# Tuning an antibody against a GST C-terminal domain

The binder covers a largely helical surface on a GST C-terminal domain-containing protein from Amniota. Aromatic and aliphatic side chains fill much of this patch, with charged residues and short loops around them.

Target sequence: MFNELLTYDGPHLLQDLDAYLGEKEWLVGNSVTWADFYWEICSTTLLVFKPNLLDIHPRLVTLRKKVQAIPAIADWIQRRPQTKL

Starting antibody Fv: VH: QVQLQESGPGLVKPSETLSLTCTVSGYSIGYGSFWGWIRQPPGKGLEWIGSILGGVYTFYNPSLKTRVTISVDTSKNQFSLKLSSVTAADTAVYYCARIGFFFSRHHRSISFALDIWGQGTMVTVSS VL: QSALTQPPSASGSPGQSVTISCTGTSSDIGAYNLVSWYQQHPGKAPKLMIYEVSRRASGVPDRFSGSKSGNTASLTVSGLQAEDEADYYCSSLSIHNEIVFGGGTKLTVL

Predicted complex (target, then binder):
């Protein structure tokens, strides 16, 4: 699903995801779930390819940063293997 | 297309470590998919052991957490289960699985589920 | 972790409908729309049938349907066929980011 963000339809999918997030704090329910971790992982890969990808999606950037600020995730980000495409 | 295959010893002695590997084909582990281990004792139900998010974050069943390690080897496109200090209660069929993500644009909803399973491998703990 | 409660067995005659319940808590089934149902034939791996409470996985016949009310999810198999005889498991994500399974229901086609 999020792998499609690297395809021709990637900008359209981002617009739909941004609209789905809307004013919510997390993608699913009222607390962080595996969906939010999935967004952080996928967006990290995409920004390697296209560093300005999220310039028009500040809510998705905010979500990404909230996930990265979780202490266990912050530790992992320092050890994260580089993903080559 | 995507296939998962468990491998490892079918017999483990009590107090030793159960070690299994899942080989993934048709899909790259490093692309933000989630992977899990599930077990099923003979004649009993499914029990989630734990999950790993692309080598990043691990979630473990609290009843097993002190004995479980799940890890990835991205160079071999594999992920692994280690369960320490086994007893007869750990005798089960062990499954690896993919946790698939679903974004329904029409219904504007996000979900995930165990959408692809390995065939399972029986592990017997016997003295 | 809390297990989800399913009846241990269910049965029906060919062509009938059978509903299998799955009861959890406000911390799992009641917290999210992340209920899934798995079918397992003897000696085989589980197969995803329903995800997101009510969505059929690819290739699953439309006689399989799911719903949820409060802390209870339901799987309905209509137009019951012999090949539907299997074990059925529900699952949910908990607010602790843990997958919980029901105990399973053996569906018998009479």
């Amino acid at each position: 699903m999020f792998n499609e963000l690297l395809t021709y339809d990637g900008p359209h999918l981002l617009q739909d995801l941004d609209a789905y997030l809307g004013e919510k704090e997390w993608l699913v329910g009222n607390s962080v779930t595996w969906a939010d971790f999935y967004w952080e992982i996928c967006s990290t890969t995409l920004l390697v390819f296209k560093p300005n990808l999220l310039d028009i999606h500040p809510r998705l950037v905010t979500l990404r940063k909230k996930v990265q600020a979780i202490p266990a995730i912050a530790d992992w980000i320092q050890r994260r293997p580089q993903t080559k495409l | 297309q995507v296939q998962l295959q468990e491998s490892g010893p079918g017999l483990v002695k009590p107090s030793e470590t159960l070690s299994l590997t899942c080989t993934v084909s048709g899909y790259s582990i490093g692309y933000g998919s989630f992977w899990g281990w599930i077990r099923q004792p003979p004649g009993k139900g499914l029990e989630w052991i734990g999950s790993i998010l692309g080598g990043v974050y691990t979630f473990y069943n609290p009843s097993l957490k002190t004995r479980v390690t799940i890890s990835v080897d991205t160079s071999k496109n594999q992920f692994s289960l280690k369960l320490s200090s086994v007893t007869a209660a750990d005798t089960a069929v062990y499954y690896c699985a993919r946790i698939g993500f679903f974004f329904s644009r029409h219904h504007r909803s996000i979900s995930f589920a165990l959408d692809i399973w390995g065939q399972g491998t029986m592990v017997t703990v016997s003295s | 972790q809390s297990a989800l409660t399913q009846p241990p067995s269910a049965s029906g005659s060919p062509g009938q409908s059978v509903t299998i319940s799955c009861t959890g808590t406000s911390s799992d089934i009641g917290a999210y729309n992340l209920v899934s149902w798995y079918q397992q034939h003897p000696g085989k791996a589980p197969k995803l049938m329903i995800y997101e409470v009510s969505r059929r996985a690819s290739g699953v016949p439309d006689r399989f349907s799911g719903s949820k009310s409060g802390n209870t999810a339901s799987l309905t198999v209509s137009g019951l066929q012999a090949e539907d005889e299997a074990d059925y498991y529900c699952s949910s994500l908990s607010i602790h980011n843990e997958i919980v399974f029901g105990g399973g229901t053996k569906l018998t086609v009479l």

Residues are numbered sequentially along each chain, not by an antibody scheme. Binder residues are marked VH or VL, and each design is compared with the incumbent, the best so far. All structures are computed and all effects come from comparing predicted interfaces, so nothing here is measured.

## VH F102Y and VL Y32K

VH Phe102 has no stable contact, while VL Tyr32 lies against target Val28, Gly29 and Thr33 and hydrogen-bonds to Ser31. What do tyrosine and lysine, respectively, do here?

The pair is predicted to be neutral, so the starting design remains the incumbent. VH Tyr102 stays free and VL Lys32 keeps only Thr33, suggesting that the other loop contacts are dispensable.

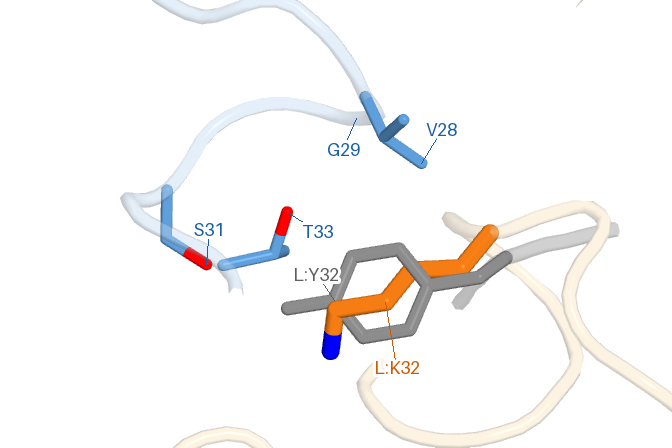
VL Y32K beside target Val28, Gly29, Ser31 and Thr33, with the old side chain gray, the new one orange and the target blue. In every panel, a dashed line is a polar contact in that particular model; some don't hold up in repeat predictions, and the text doesn't count them.

## VH G55N and F112S

VH Gly55 makes no lasting contact, and VH Phe112 rests on target Trp34. How do polar replacements fare?

Computed binding holds steady. VH Asn55 finds no partner and VH Ser112 only grazes Trp34. The many other binder residues around that tryptophan probably compensate.

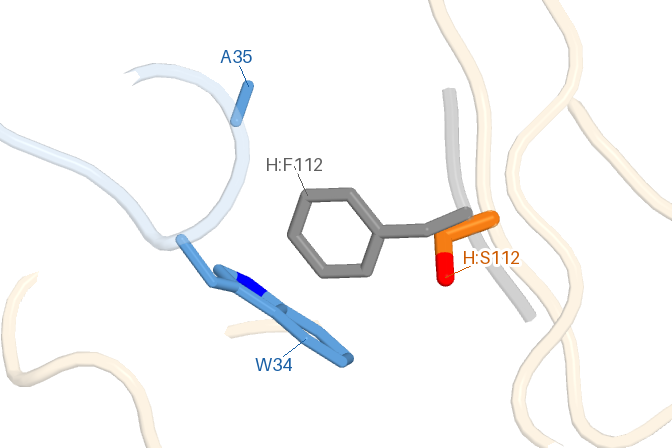
VH F112S with target Trp34 and Ala35.

## VH F101L, VH F103A and VL Y32I

VH Phe101 touches target Ala35 and Tyr38, VH Phe103 sits among Met1, Leu13, Asp16, Leu17 and Tyr20, and VL Tyr32 covers the loop around Gly29. Can aliphatic side chains replace these rings?

The design ranks lower and has no reliable pose. Removing the broadly engaged VH Phe103 is a plausible cause, though the swaps cannot be separated.

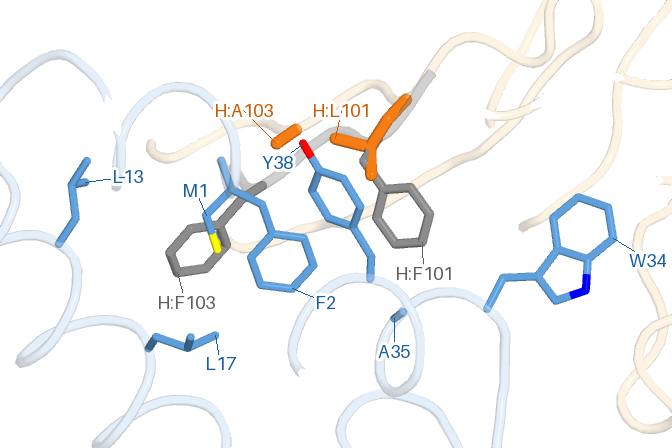
VH F101L and F103A with target Met1, Leu13, Leu17, Ala35 and Tyr38.

## VH G30T, R105K and S109I

VH Gly30 is unengaged and VH Ser109 brushes target Tyr20. VH Arg105 forms salt bridges with Asp9 and Asp16 and leans on Leu13. What follows from keeping its charge while enlarging the other two?

A predicted loss follows. VH Ile109 reaches target Leu17 and Tyr20 and VH Thr30 grazes Leu85, but VH Lys105 holds nothing steadily. Arginine's broad guanidinium group may bridge the aspartates in a way lysine cannot.

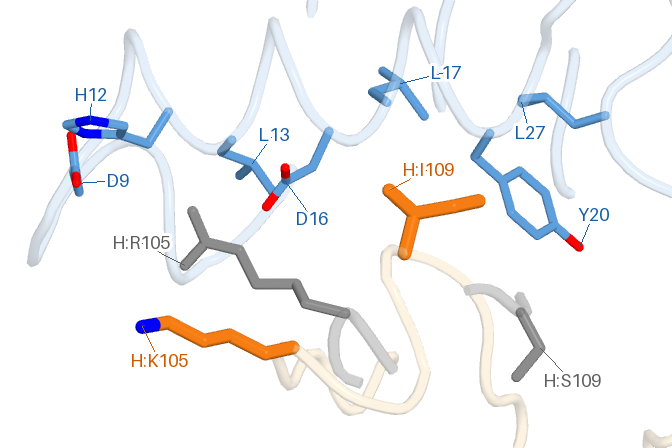
VH R105K and S109I with target Asp9, Asp16, Leu17 and Tyr20.

## VH L53Y, G55N and F101L

VH Leu53 meets target Phe37, VH Gly55 is free, and VH Phe101 meets Ala35 and Tyr38. What happens when CDR-H2 gains a ring and CDR-H3 gives one up?

Computed binding goes down. VH Tyr53 adds target Ile41, VH Leu101 trades Ala35 for Phe2, and VH Asn55 stays free. VH Arg105 loses its salt bridge to Asp16, so a small shift of CDR-H3 may be responsible.

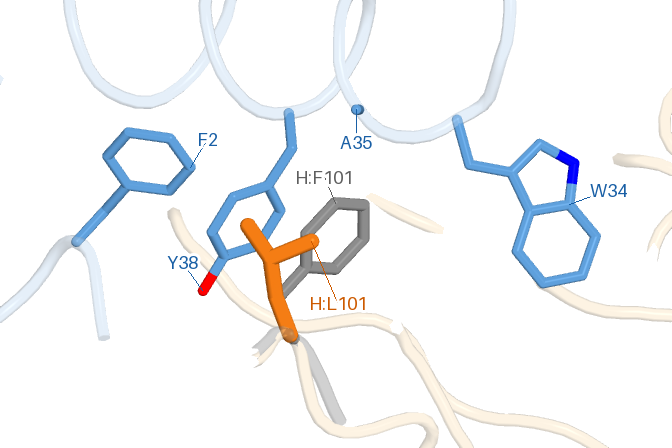
VH F101L with target Phe2, Ala35 and Tyr38.

## VH Y31S and V56I

VH Tyr31 touches target Leu85, and VH Val56 contacts Trp76 through packing and a backbone hydrogen bond. How does the interface respond to shrinking one and lengthening the other?

The ranking hardly moves. VH Ser31 lets go, VH Ile56 lies against target Trp76 and Arg80, and VH Tyr57 gains a hydrogen bond to Arg80. Gains and losses at this edge may cancel.

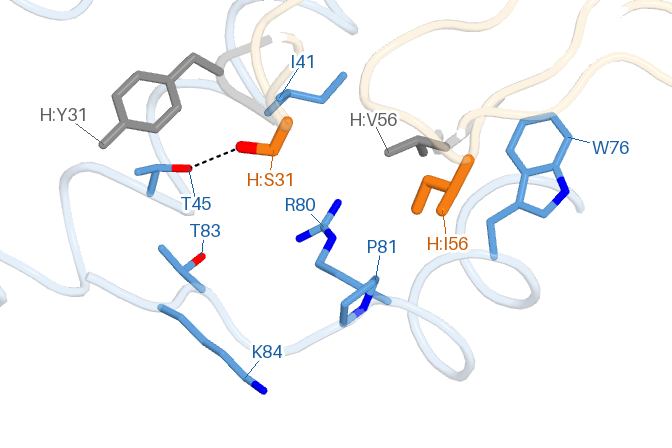
VH Y31S and V56I with target Trp76, Arg80 and Pro81.

## VH F34K and VL N97Y

VH Phe34 packs against target Trp34 and Tyr38. VL Asn97 also touches Trp34 and hydrogen-bonds to the Val32 backbone. How do lysine and tyrosine suit these spots?

The predicted loss is large, and no pose is dependable. A charge among aromatic rings could be costly, as could a bulky ring replacing a small hydrogen-bonding amide.

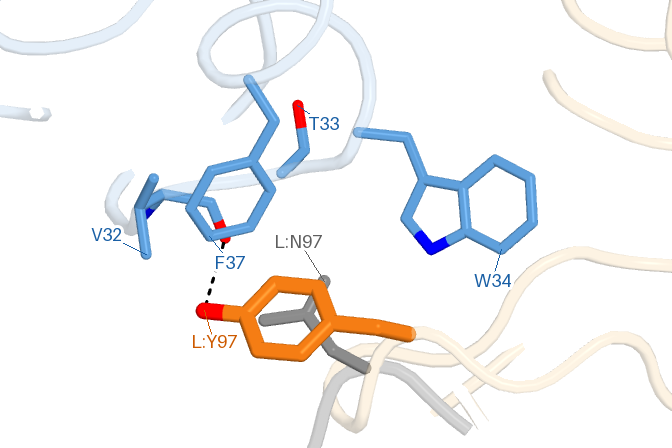
VL N97Y with target Val32, Thr33, Trp34 and Phe37.

## VH G30Y and I110V

VH Gly30 has no partner, whereas VH Ile110 touches target Tyr20, Leu27 and Val28. What comes of a ring at the first and a shorter branch at the second?

Predicted binding is essentially unchanged. VH Tyr30 stays unengaged and VH Val110 gives up only Leu27, a contact that seems to matter little.

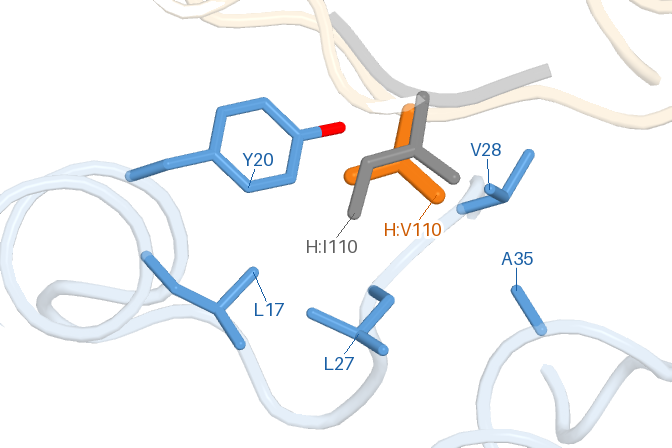
VH I110V with target Tyr20, Leu27 and Val28.

## VH F103H and VL N97S

VH Phe103 occupies the patch around target Leu13, Leu17 and Tyr20, and VL Asn97 engages Val32 and Trp34. Can histidine and serine stand in?

The swaps are predicted to be deleterious. VH His103 hydrogen-bonds to target Tyr20 but loses the packing, VL Ser97 makes a backbone hydrogen bond to Trp34, and VH Arg105 releases Asp9 and Leu13. The new polar bonds apparently do not repay the lost contacts.

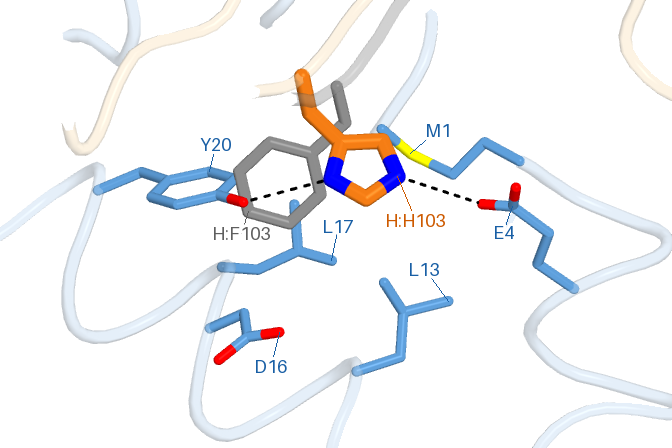
VH F103H with target Met1, Leu13, Leu17 and Tyr20.

## VH F101R and F112G

VH Phe101 lies on target Ala35 and Tyr38, and VH Phe112 on Trp34. What do a charge and a glycine do to CDR-H3?

Computed binding drops sharply, and the pose becomes uncertain. Since serine is tolerated at VH 112, the missing ring alone is an unlikely cause. Arginine against a nonpolar surface, or a loop loosened by glycine, fits better.

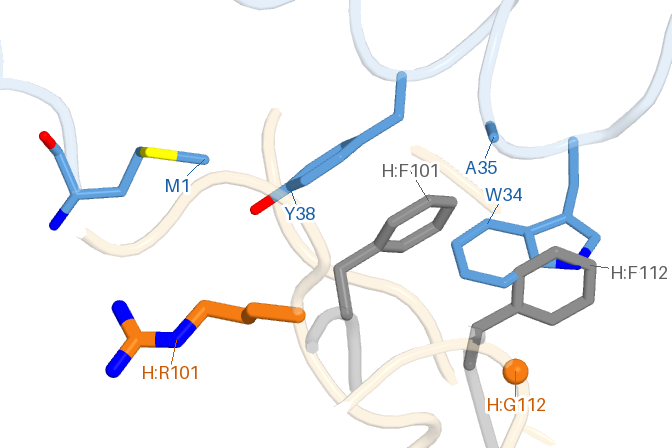
VH F101R and F112G with target Trp34, Ala35 and Tyr38.

## VH S51K, S104W and F112I

VH Ser51 and Phe112 both touch target Trp34, while VH Ser104 has no steady contact. How does this mix of lysine, tryptophan and isoleucine fare?

It ranks lower, without a trustworthy pose. A long, charged side chain at VH 51 may crowd target Trp34, although the other swaps could contribute.

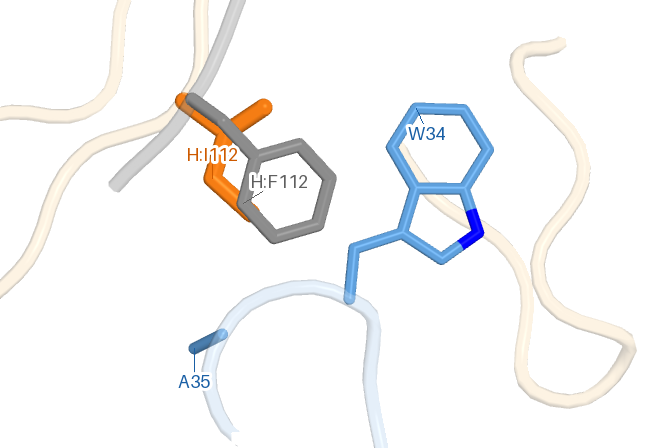
VH F112I with target Trp34 and Ala35.

## VH F101V and VL L93W

VH Phe101 contacts target Ala35 and Tyr38, and VL Leu93 contacts Thr33 and Trp34. What if bulk moves from VH to VL?

The exchange is predicted to be neutral. VH Val101 keeps target Tyr38 and VL Trp93 keeps Trp34, while neighboring contacts rearrange. A ring at VH 101 thus seems optional, at least in this pairing.

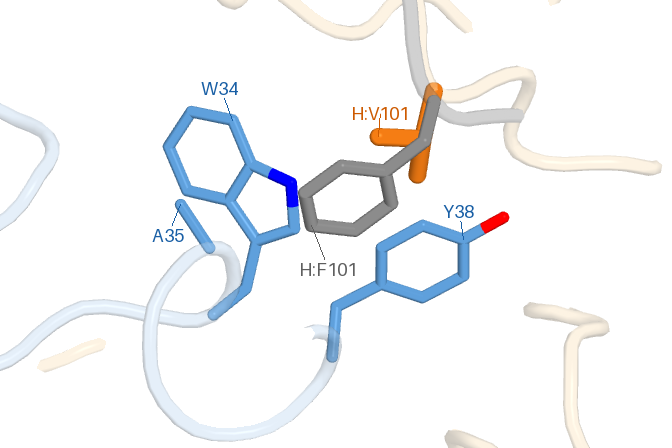
VH F101V with target Trp34, Ala35 and Tyr38.

## VH Y57I, F102M and F103G

VH Tyr57 rests on target Phe37 and Ile73, VH Phe102 is free, and VH Phe103 covers the Leu13 patch. How does the binder manage without these rings?

It ranks far lower and cannot be placed reliably. Position 102 has no contact to lose, so suspicion falls on VH 57 and 103, which grip separate parts of the target.

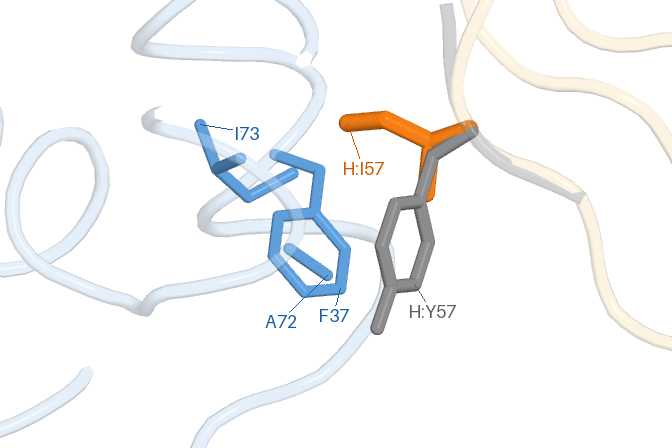
VH Y57I laid onto the earlier design's pose, with target Phe37, Ala72 and Ile73.

## VH G32F, S104D and I110F

VH Gly32 skims target Tyr38, Ile41 and Cys42, VH Ser104 is unengaged, and VH Ile110 touches Tyr20, Leu27 and Val28. What do two added rings and an acid bring?

They bring a predicted gain, and this design becomes the incumbent, carrying all three swaps forward. VH Phe32 packs against target Phe2, Asn3, Cys42, Thr45 and Leu46, with a backbone hydrogen bond to Tyr38. VH Phe110 keeps isoleucine's partners and adds Met1, Phe2, Leu17 and Ala35, while VH Asp104 stays free. The rings probably cover nonpolar surface that was underused, though neither is tested alone.

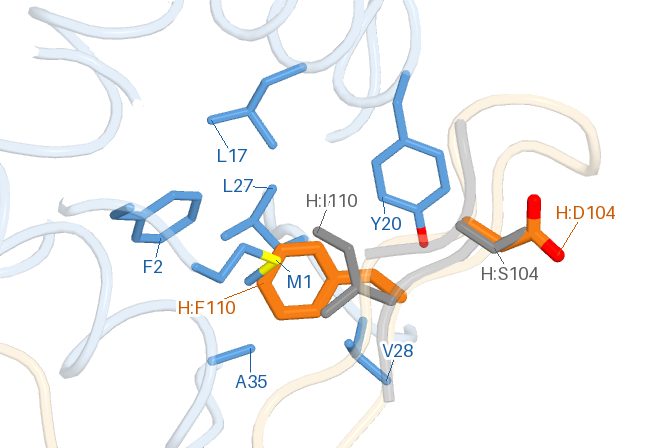
VH I110F and S104D with target Met1, Phe2, Leu17, Tyr20 and Ala35.

## VH L114F and VL L34Y

VH Leu114 makes no steady contact, and VL Leu34 touches target Val28. How do aromatic replacements compare?

Computed binding goes up, so both swaps join the incumbent. VL Tyr34 retains target Val28 and adds packing and a hydrogen bond with Thr33, while VL Asn97 gains a bond to the Trp34 backbone. Tyrosine plausibly suits this partly polar loop. VH Phe114 stays off the target but could act indirectly.

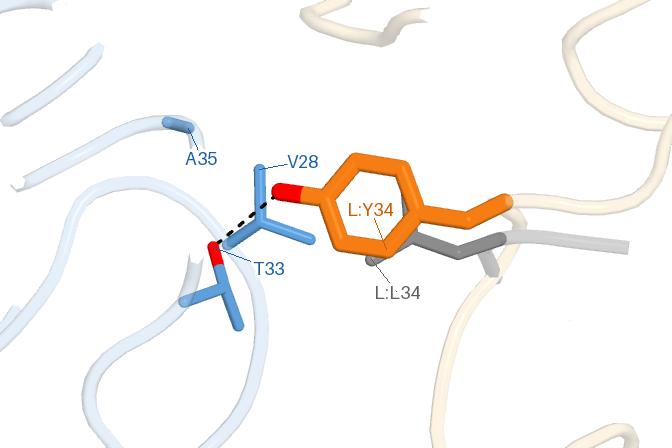
VL L34Y with target Val28, Thr33 and Ala35.

## VH Y57F, R105H and S109H

In the incumbent, VH Tyr57 packs against target Phe37, Ile41, Ile73 and Trp76 and hydrogen-bonds to Glu40 and Arg80. VH Arg105 bridges Asp9 and Asp16, and VH Ser109 brushes Tyr20. What is the effect of dropping the tyrosine's hydroxyl and adding histidines?

The result is a large predicted loss. VH Phe57 keeps the packing without the hydrogen bonds, VH His105 replaces the salt bridges with a hydrogen bond to Asp16, and VH His109 is unengaged. Leaving the target's charged residues less well paired is the likely cost.

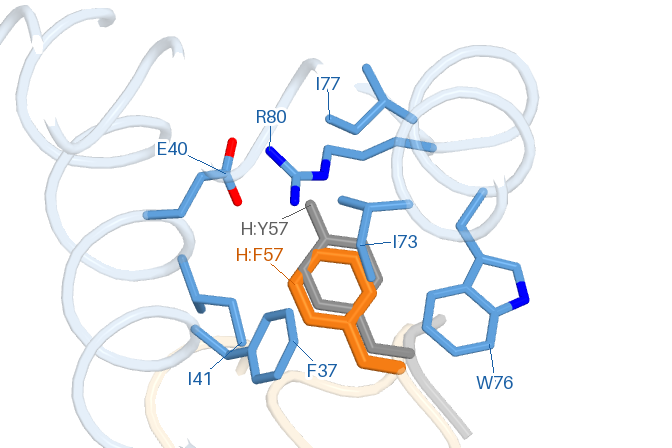
VH Y57F with target Phe37, Glu40, Trp76 and Arg80.

## VH F103V and S109L

VH Phe103 still covers target Met1, Leu13, Asp16, Leu17 and Tyr20, the last of which VH Ser109 lightly touches. How do branched nonpolar residues serve?

Computed binding falls steeply, with no dependable pose. Valine is probably too short to span the patch. However, every design that enlarges VH 109 also ranks lower, so leucine may share the blame.

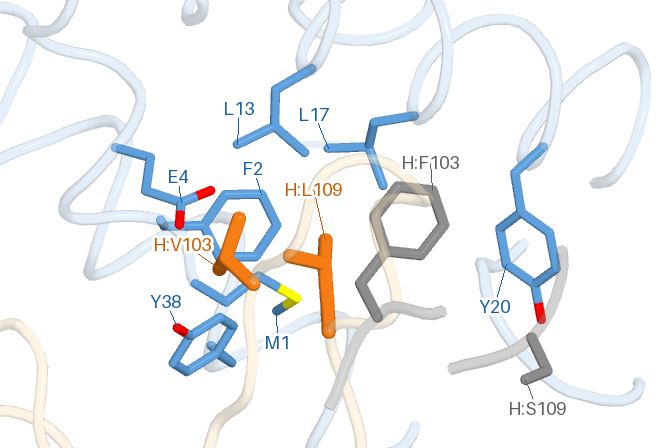
VH F103V and S109L laid onto the earlier design's pose, with target Met1, Leu13, Leu17 and Tyr20.

## VH S51R and VL Y32N

VH Ser51 sits against target Trp34, and VL Tyr32 touches Gly29 and Thr33 and hydrogen-bonds to Ser31. How are arginine and asparagine received?

The pair is predicted to be strongly deleterious. VH Arg51 still touches target Trp34, but VH Trp48 and Leu53 lose it, and VL Asn32 disengages. Because lysine at VL 32 is tolerated earlier, crowding by arginine seems the likelier cause.

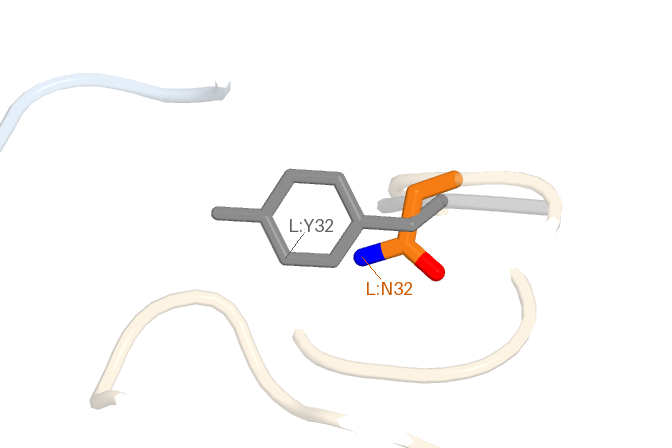
VL Y32N, with the old binder laid onto the new pose and no target residue close enough to draw.

## What this target wants from a binder

The best design carries VH G32F, S104D, I110F and L114F with VL L34Y. It ranks far higher than the start, and its predicted interface is moderately confident.

Final sequence: VH: QVQLQESGPGLVKPSETLSLTCTVSGYSIGYFSFWGWIRQPPGKGLEWIGSILGGVYTFYNPSLKTRVTISVDTSKNQFSLKLSSVTAADTAVYYCARIGFFFDRHHRSFSFAFDIWGQGTMVTVSS VL: QSALTQPPSASGSPGQSVTISCTGTSSDIGAYNYVSWYQQHPGKAPKLMIYEVSRRASGVPDRFSGSKSGNTASLTVSGLQAEDEADYYCSSLSIHNEIVFGGGTKLTVL

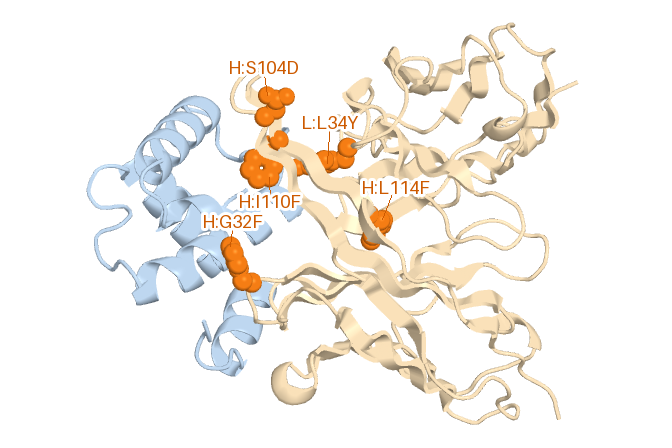
The whole final complex, with the target pale blue, the binder pale orange and the side chains that differ from the start as orange spheres.

Target Trp34 is the hub, surrounded by VH Trp48, Ser51, Leu53, Phe59, Ile99, Phe101 and Phe112 and by VL Leu93, Asn97 and Ile99. The predictions favor uncharged side chains here, with a small one at VH 51 and asparagine at VL 97 to bond with the target's backbone.

On the nonpolar surface spanning target Met1, Phe2, Leu17, Tyr20 and Cys42, they favor phenylalanine at VH 32, 103 and 110. They also favor specific polar partners: VH Arg105 for Asp9 and Asp16, VH Tyr57 for Glu40 and Arg80, and VL Tyr34 for Thr33.

The predictions argue against positive charges at VH 34, 51 or 101, smaller or polar residues at VH 103, and replacing VH Tyr57 or Arg105. Because every design combines swaps, these preferences for individual positions remain inferences.